# Side-chain swaps in a nanobody designed against a BrnT family toxin

The starting design was a 125-residue nanobody that rested its CDR1 and CDR2 loops on a BrnT family toxin from Acetobacteraceae. All structures and effects on binding described here were computed, not measured in a laboratory.

Target sequence: MDIEWDEAKRRSNIAKHGLDFIDADLIFLGEHKIAQARTVSCEERWLATGMIHGLRAAVIFTMRGQTVRIISLRRSRHGE

Starting nanobody: QVQLVESGGGSVQAGGSLRLSCAASGKTVFIQVMGWFRQAPGKEREGVAALSWGGSRTYYADSVKGRFTVSLDNAKNTVYLQMNSLKPEDTALYYCAASNNNNLDGLRPSDMNYWGQGTQVTVSA

Predicted complex (target, then binder):
Amino acid sequence: MDIEWDEAKRRSNIAKHGLDFIDADLIFLGEHKIAQARTVSCEERWLATGMIHGLRAAVIFTMRGQTVRIISLRRSRHGE
Amino acid sequence: QVQLVESGGGSVQAGGSLRLSCAASGKTVFIQVMGWFRQAPGKEREGVAALSWGGSRTYYADSVKGRFTVSLDNAKNTVYLQMNSLKPEDTALYYCAASNNNNLDGLRPSDMNYWGQGTQVTVSA
């Protein structure tokens, strides 16, 4: 699985949520659920929920061909 | 979308072992379940073994419990089937299958989204 992100977004995500995009693959490697999120600027977004080091987390991503592009990474919300 | 390629089939005498492999490629991030089905001539395709992507939930048909083991290498997007103590009745075309749904309550062909081409397993008496 190929994963990419914008480096500036990675840094801002750490500042905002305390989670690093480099750990997002841990969600995909474990038990996880995927749901379609809102389309933004005609681009489909997806939400995956799973575990990062014992913490329930949600990653928002889009597909660029076969590559997963990380948009944001945060703690899971209720009902996710 | 997702392509599945099986390997490892062949001929073996009863009591022998084989290991099947199935590699997934394409949009594999959406795969929730991977597993194995088989079809003998004149019979319906039946579920053999499968597991959830994280590996915490598994399915085995009663006829293979204790003899077959399904395993997954998430990093390689590859599912394996270790078949031990093979019997002539295990002779079939074995198919790899994958699903975008996390349902593993029974391993039914209608629940699968993607199928491999199949690999033949022949067990002689």

Residues are numbered sequentially along each chain, without an antibody numbering scheme. In the binder's CDR1, Val29 lay against target Met1, Phe28, Phe61, Met63 and Val68, while Phe30 covered target Ile34, Trp46, Phe61 and Met63. Beside this hydrophobic patch, binder Gln32 hydrogen-bonded to target His32.

In CDR2, Ser52, Gly55 and Ser56 hydrogen-bonded to target Glu31, and Trp53 leaned on target His32 while bonding to the backbone of target Phe28. Framework Asn74 met target Leu29. Each step swapped binder residues in the current lead, the best design up to that point.

## Step 1: Gly54 to Ser

With Gly54 swapped to Ser, the target was predicted to be held more tightly. The CDR2 glycine had only grazed target Leu29, Gly30 and Glu31. Serine settled against the latter two and hydrogen-bonded to Glu31, a natural partner for a hydroxyl. This apparently outweighed the loss of binder Trp53's contacts and Ser56's backbone bond, and the variant became the current lead.

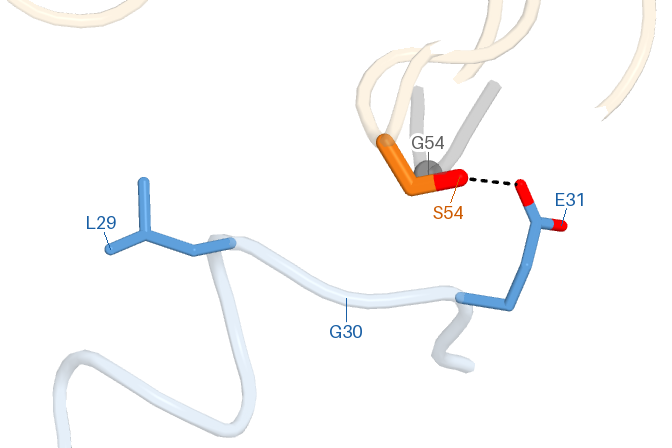
Gly54 to Ser beside target Leu29, Gly30 and Glu31, with the old side chain gray, the new one orange and target residues blue. The close-ups each come from a single predicted structure, whose polar contacts are dashed; the text goes by what most predictions agree on, which may be fewer bonds.

## Step 2: Val29 to Pro, Ser54 to Gly, Asn102 to Asp

The variant combining Val29 to Pro, Ser54 to Gly and Asn102 to Asp was expected to bind more tightly than the current lead. Proline kept valine's contacts with target Met1, Phe28 and Met63, gave up Phe61 and Val68, and gained a backbone hydrogen bond to target His32. Binder Gln32 switched to the His32 backbone, and Trp53 regained its bond to target Phe28.

Meanwhile, binder positions 52 and 54 lost their hydrogen bonds to target Glu31, and Arg57 its salt bridge. In CDR3, Asn102 had brushed target His32 and Lys33, whereas Asp102 had no lasting contact. Proline may have stiffened CDR1 usefully, but no swap could be credited individually. All three were carried forward.

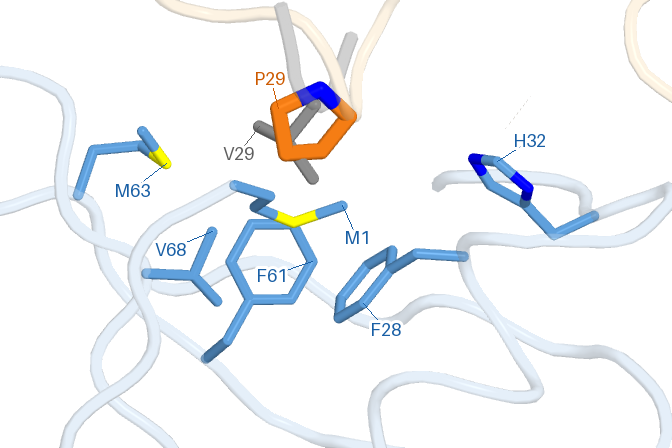
Val29 to Pro among target Met1, Phe28, His32, Phe61, Met63 and Val68.

## Step 3: Gly26 to Ser, Ser56 to Asp, Asp102 to Gly

Taking on Gly26 to Ser, Ser56 to Asp and Asp102 to Gly brought a large predicted loss of binding. The variant could not be placed reliably. Gly26, in CDR1, had skimmed target Gln66, and Ser56 had lain near target Glu31, which might repel an aspartate. The lead was unchanged.

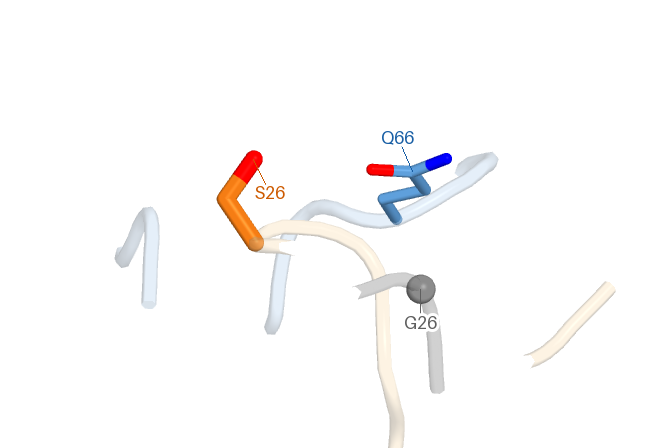
Gly26 to Ser near target Gln66, with the variant laid onto the earlier pose.

## Step 4: Ser56 to Pro

Placed in the current lead, Ser56 to Pro shifted modelled binding very unfavorably. Only a faint contact with target Glu31 disappeared, too little to explain the result. Proline restricts the backbone and lacks an amide hydrogen, so it may have distorted CDR2.

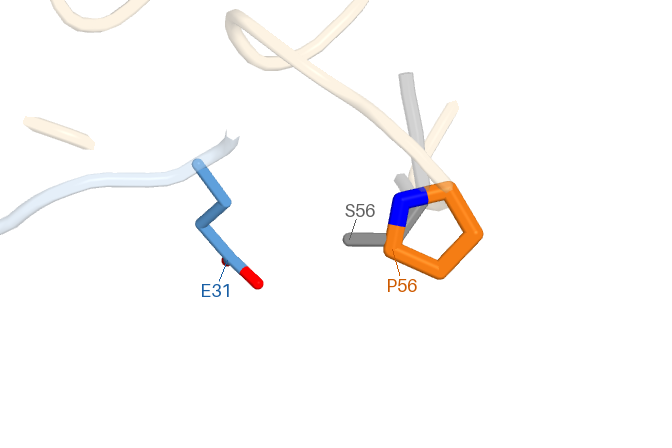
Ser56 to Pro beside target Glu31.

## Step 5: Pro29 to Glu, Phe30 to Tyr, Gly54 to Pro

With Pro29 to Glu, Phe30 to Tyr and Gly54 to Pro adopted, the predicted hold on the target was far weaker. No dependable pose emerged. Burying a carboxylate and a hydroxyl on the hydrophobic patch would probably be costly, although the new CDR2 proline could also have contributed.

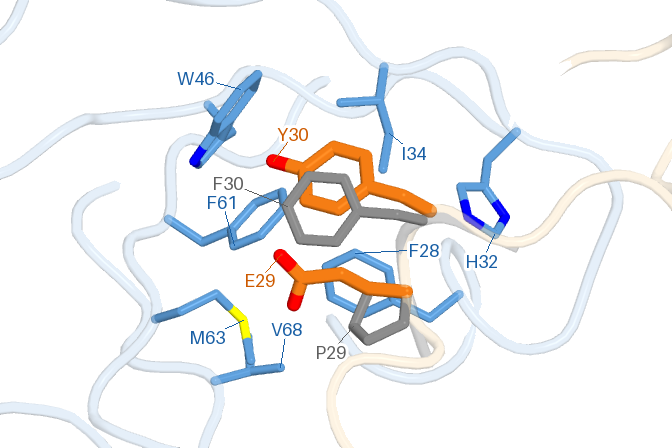
Pro29 to Glu and Phe30 to Tyr, laid onto the earlier pose, near target Phe28, His32, Ile34, Trp46, Phe61, Met63 and Val68.

## Step 6: Phe30 to Leu, Ser52 to Arg, Trp53 to Ile

The variant carrying Phe30 to Leu, Ser52 to Arg and Trp53 to Ile was expected to bind much less tightly. Leucine retained target Trp46, Phe61 and Met63 but missed Ile34. Isoleucine, lacking tryptophan's ring NH, made no bond to target Phe28 and scarcely reached His32.

Binder Arg52 and Gly54 now bonded to the target His32 backbone, but Pro29 and Gln32 lost their bonds to that residue, and Pro29 left target Phe28. The new bonds seemed poor compensation for two aromatic rings and the loosened CDR1.

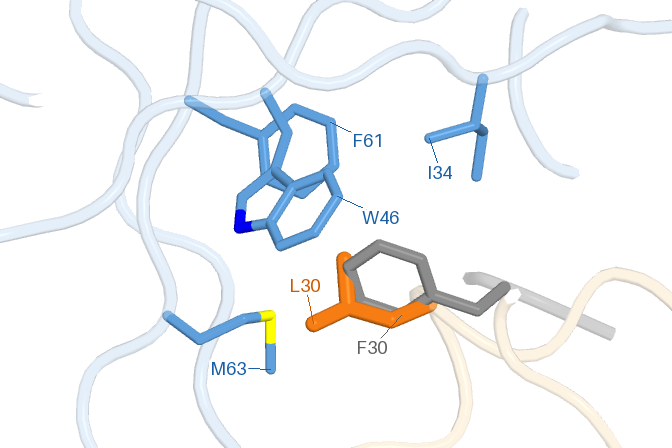
Phe30 to Leu against target Ile34, Trp46, Phe61 and Met63.

## Step 7: Ser52 to Tyr, Gly54 to Thr, Gly55 to Tyr

Introducing Ser52 to Tyr, Gly54 to Thr and Gly55 to Tyr resulted in a steep loss of computed binding. The binding arrangement became uncertain. The original small residues had made little or no target contact, and their bulkier replacements may have crowded the CDR2 turn.

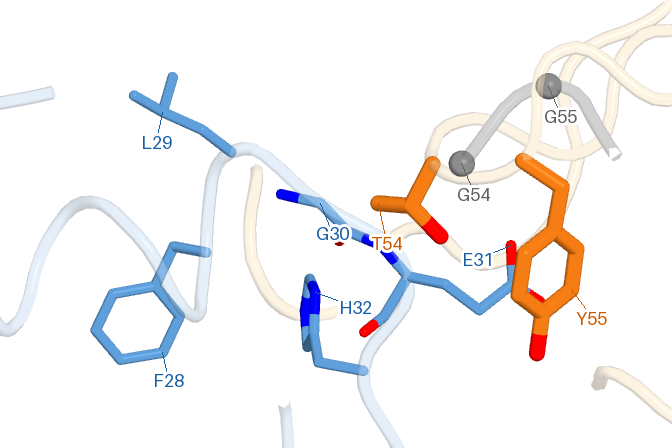
Gly54 to Thr and Gly55 to Tyr, laid onto the earlier pose, beside target Phe28, Leu29, Gly30, Glu31 and His32.

## Step 8: Thr28 to Leu, Pro29 to Val, Gly106 to Asp

Together, Thr28 to Leu, Pro29 to Val and Gly106 to Asp moved predicted binding sharply downward. Yet valine recovered target Phe61 and Val68 while keeping the bond to His32, and Leu28 newly grazed target Met1. Binder Ser52 and Arg57 re-engaged target Glu31, while CDR3 position 106 stayed clear of the target. These added contacts did not explain the decline.

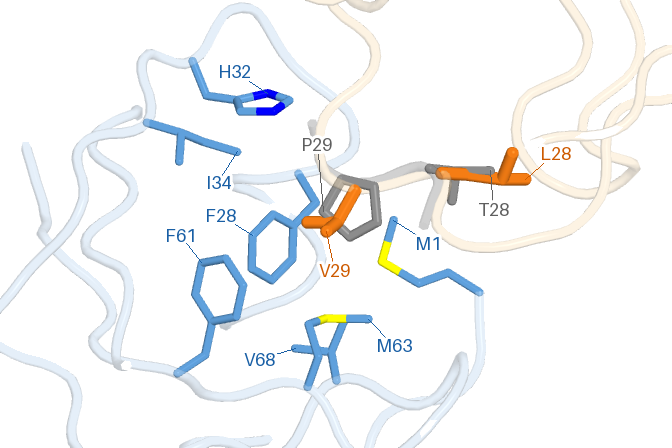
Pro29 to Val and Thr28 to Leu near target Met1, Phe28, His32, Ile34, Phe61, Met63 and Val68.

## Step 9: Phe30 to Met, Ser52 to Glu, Asp102 to Phe

After Phe30 to Met, Ser52 to Glu and Asp102 to Phe, the target was predicted to be held far more weakly. The complex was too uncertain to assign contacts. Flexible methionine may have substituted poorly for a flat ring, and Glu52 may have repelled target Glu31, but the effects were inseparable.

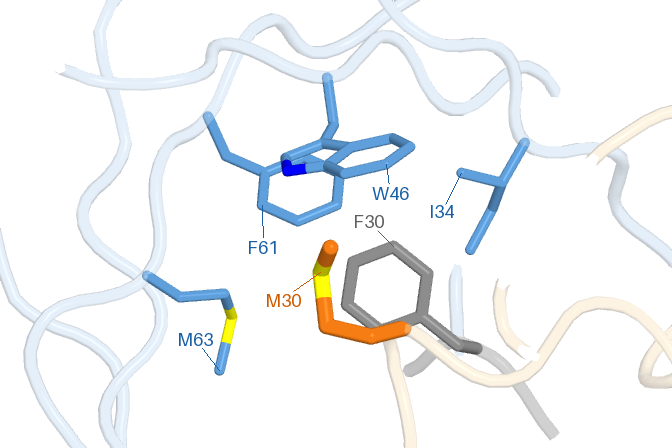
Phe30 to Met with target Ile34, Trp46, Phe61 and Met63.

## Step 10: Gly26 to Ser, Pro29 to Phe, Gly54 to Arg

The combination of Gly26 to Ser, Pro29 to Phe and Gly54 to Arg was expected to bind far less tightly. It had no trustworthy pose. Phenylalanine matched the patch chemically but might have overfilled proline's place against target Met1, Phe28 and Met63. Replacing both glycines could also have strained the loops.

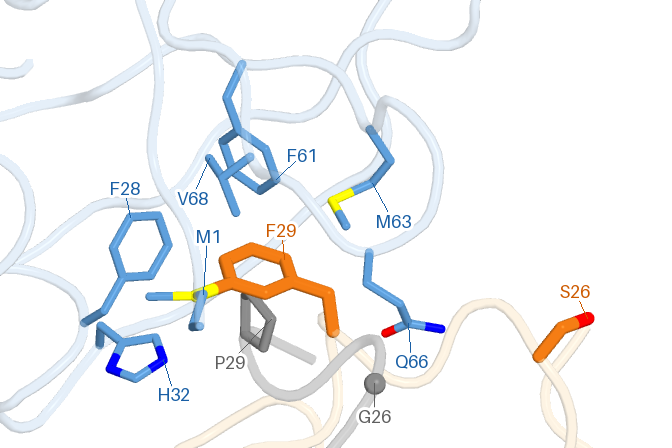
Pro29 to Phe and Gly26 to Ser with target Met1, Phe28, His32, Phe61, Met63, Gln66 and Val68.

## Step 11: Gly54 to Asn

Giving the binder Gly54 to Asn produced a large predicted loss of binding. Asparagine lay against target Glu31 and hydrogen-bonded to it, where glycine had hardly made contact. Serine had formed such a bond with a favorable outcome in the starting design, so the bond itself explained little. Size or the changed background may have mattered.

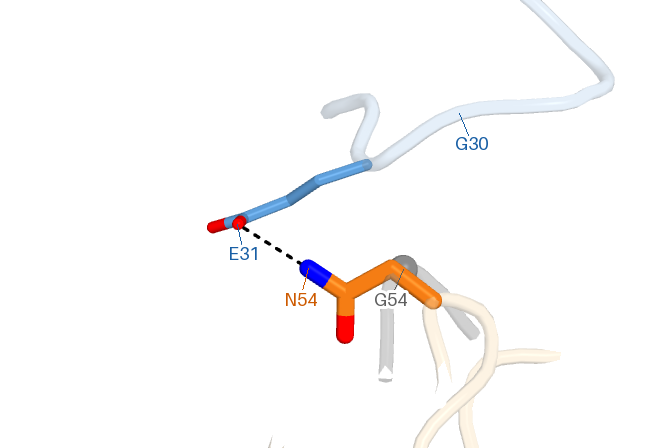
Gly54 to Asn beside target Gly30 and Glu31.

## Step 12: Gln32 to Tyr

On its own, Gln32 to Tyr shifted computed binding strongly for the worse. Glutamine had bonded to the target His32 backbone, whereas the tyrosine variant found no reliable placement. A rigid ring probably could not reproduce the geometry of the slim, flexible amide side chain.

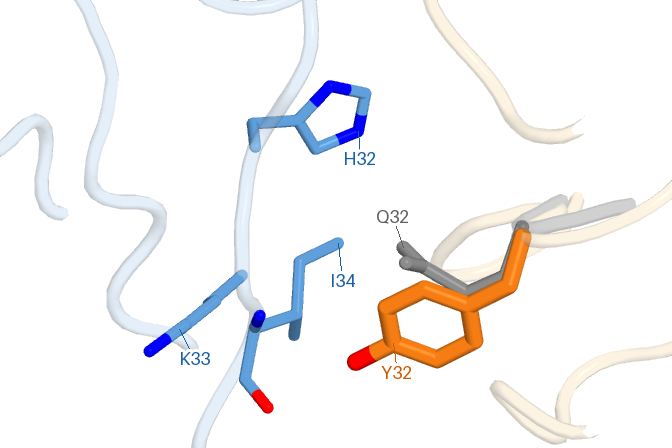
Gln32 to Tyr, laid onto the earlier pose, beside target His32, Lys33 and Ile34.

## Step 13: Pro29 to Val, Ser52 to Ala, Ser56 to Ala

With Pro29 to Val, Ser52 to Ala and Ser56 to Ala, the modelled grip on the target was much weaker. Valine again reached target Phe61 and Val68, but this time the backbone bond to His32 was absent. Both alanines merely brushed target Glu31. The missing bond could not be the whole story, since the valine variant of step 8 had kept it and also declined.

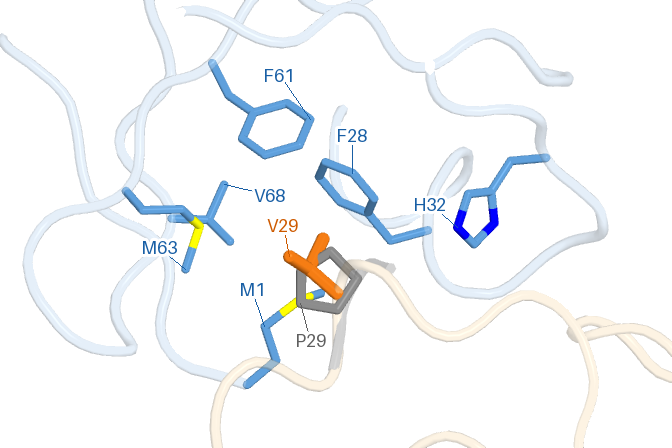
Pro29 to Val among target Met1, Phe28, His32, Phe61, Met63 and Val68.

## Step 14: Phe30 to Arg

Taken alone, the Phe30 to Arg variant was expected to bind far less tightly. No convincing complex was obtained. Phenylalanine had covered target Ile34, Trp46, Phe61 and Met63, and these uncharged residues probably offered too little compensation for burying a positive charge.

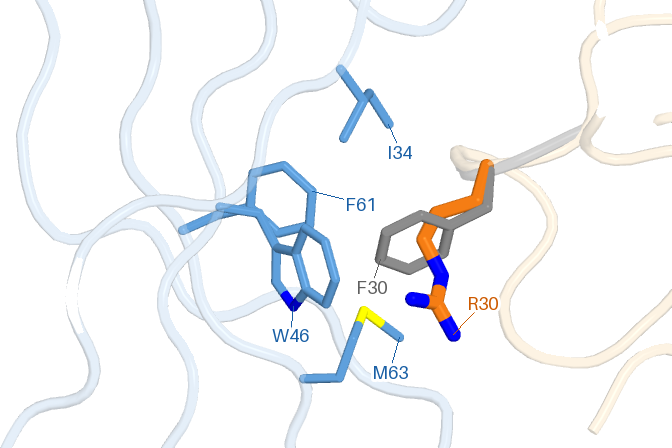
Phe30 to Arg, laid onto the earlier pose, with target Ile34, Trp46, Phe61 and Met63.

## Step 15: Gly54 to Thr

Adopting Gly54 to Thr resulted in a predicted loss of binding, though a milder one than with asparagine. Threonine pressed against target Gly30 and Glu31, as serine had, but formed no hydrogen bond. The position may have had little room for anything larger than serine.

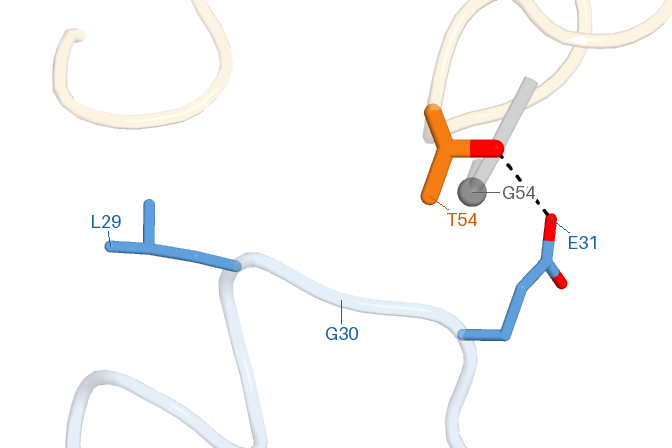
Gly54 to Thr beside target Leu29, Gly30 and Glu31.

## Step 16: Gly26 to Asn, Gly54 to Phe, Asp102 to Leu

In the current lead, Gly26 to Asn, Gly54 to Phe and Asp102 to Leu shifted modelled binding very unfavorably. The pose was left unresolved. A large ring near target Glu31 may have crowded position 54, although either accompanying swap could have been responsible.

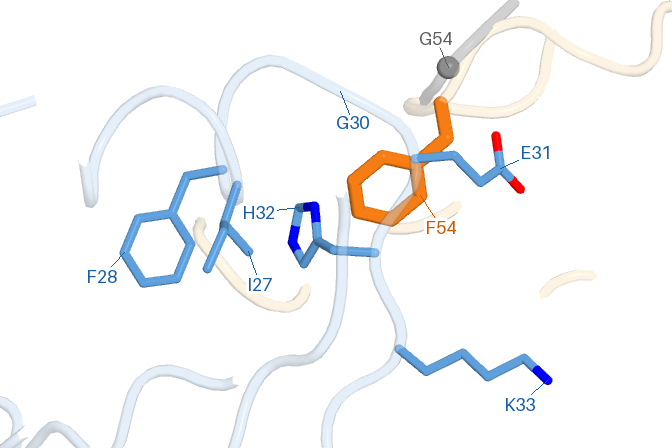
Gly54 to Phe, laid onto the earlier pose, near target Ile27, Phe28, Gly30, Glu31, His32 and Lys33.

## Step 17: Ser52 to Arg

With Ser52 swapped to Arg, the target was predicted to be held more weakly. Serine had made no persistent contact, and arginine only grazed target Glu31, forming no salt bridge despite the opposite charges. The contacts gave no clear cause. The loss was smaller than in step 6, suggesting that the aromatic replacements had added to the damage there.

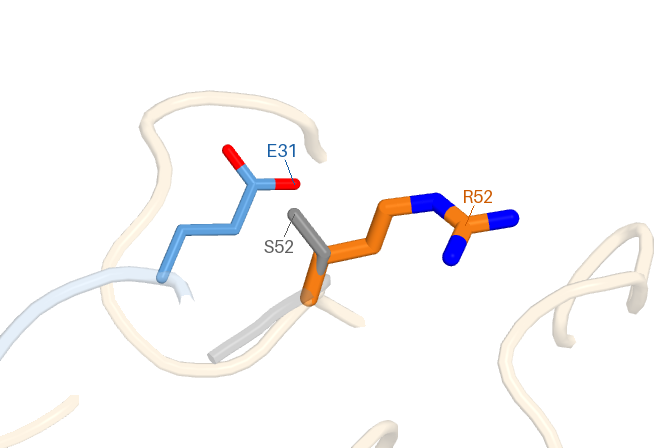
Ser52 to Arg near target Glu31.

## Step 18: Gly26 to Leu, Lys27 to Thr, Phe30 to Ile

The variant with Gly26 to Leu, Lys27 to Thr and Phe30 to Ile was expected to bind much less tightly. Its position on the target was doubtful. Lys27 had rested on target Met63, which the shorter threonine might not reach, and isoleucine may have covered the patch less fully than phenylalanine. None of these CDR1 swaps was isolated.

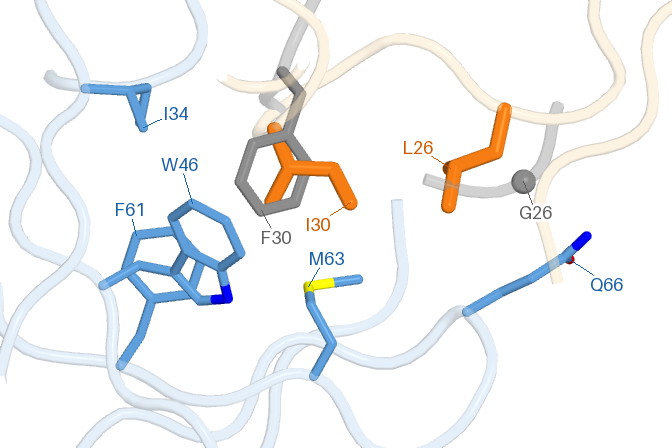
Phe30 to Ile and Gly26 to Leu with target Ile34, Trp46, Phe61, Met63 and Gln66.

## Step 19: Asp102 to Gly

Changing Asp102 to Gly alone caused a large loss of predicted binding. The variant could not be docked with confidence, although aspartate had made no lasting target contact. An indirect effect on CDR3 shape or overall charge was plausible. This swap might also have sufficed to cause the decline in step 3.

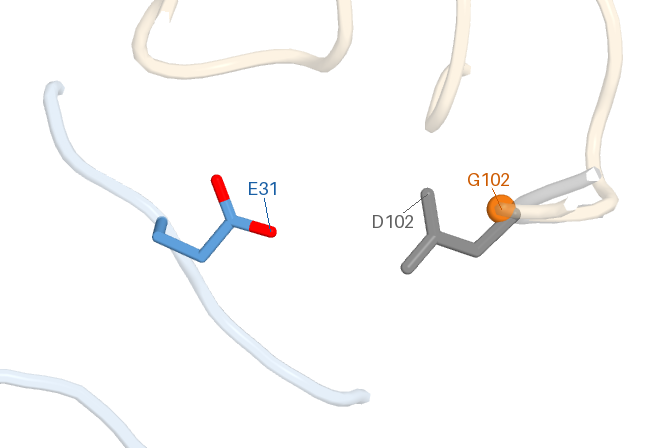
Asp102 to Gly, laid onto the earlier pose, with target Glu31.

## The resulting design

The best design was that of step 2, which differed from the start by Val29 to Pro and Asn102 to Asp. Its predicted binding was far better than the starting design's, although its modelled interface was only moderately certain.

Final nanobody: QVQLVESGGGSVQAGGSLRLSCAASGKTPFIQVMGWFRQAPGKEREGVAALSWGGSRTYYADSVKGRFTVSLDNAKNTVYLQMNSLKPEDTALYYCAASNNDNLDGLRPSDMNYWGQGTQVTVSA

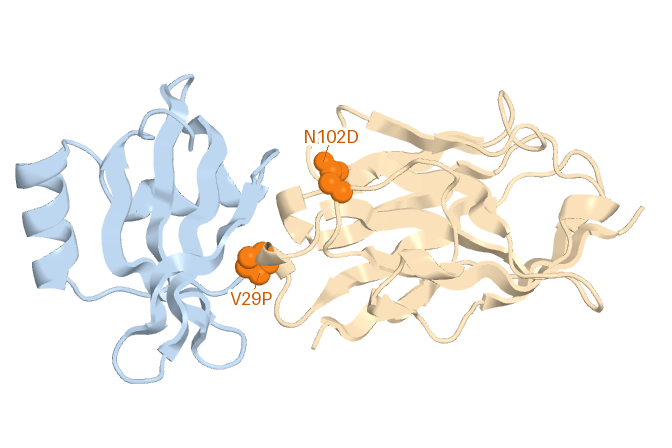
The whole final complex, with the target pale blue, the binder pale orange and side chains that differ from the start as orange spheres.

## What the target wants from a binder

The predictions favored compact hydrophobic CDR1 packing bordered by hydrogen bonds to the target backbone. Binder Phe30 supplied an aromatic ring for target Ile34, Trp46, Phe61 and Met63, while Pro29 fitted against target Met1, Phe28 and Met63 and bonded to His32. Around them, Gln32 provided a slim amide for the target His32 backbone, and Trp53 a ring on His32 with a bond to the target Phe28 backbone. Lys27 and Asn74 added packing on target Met63 and Leu29, respectively. The evidence for Pro29 and Trp53 came only from combined swaps.

The predictions also favored small CDR2 residues, namely serine at 52 and 56 and glycine at 54 (or serine, in the starting background), and keeping Asp102 despite its lack of contact. They argued against positive charge at position 30, a bulky ring at 32, proline at 56 and glycine at 102. Extra contact with target Glu31 was no dependable route to tighter predicted binding.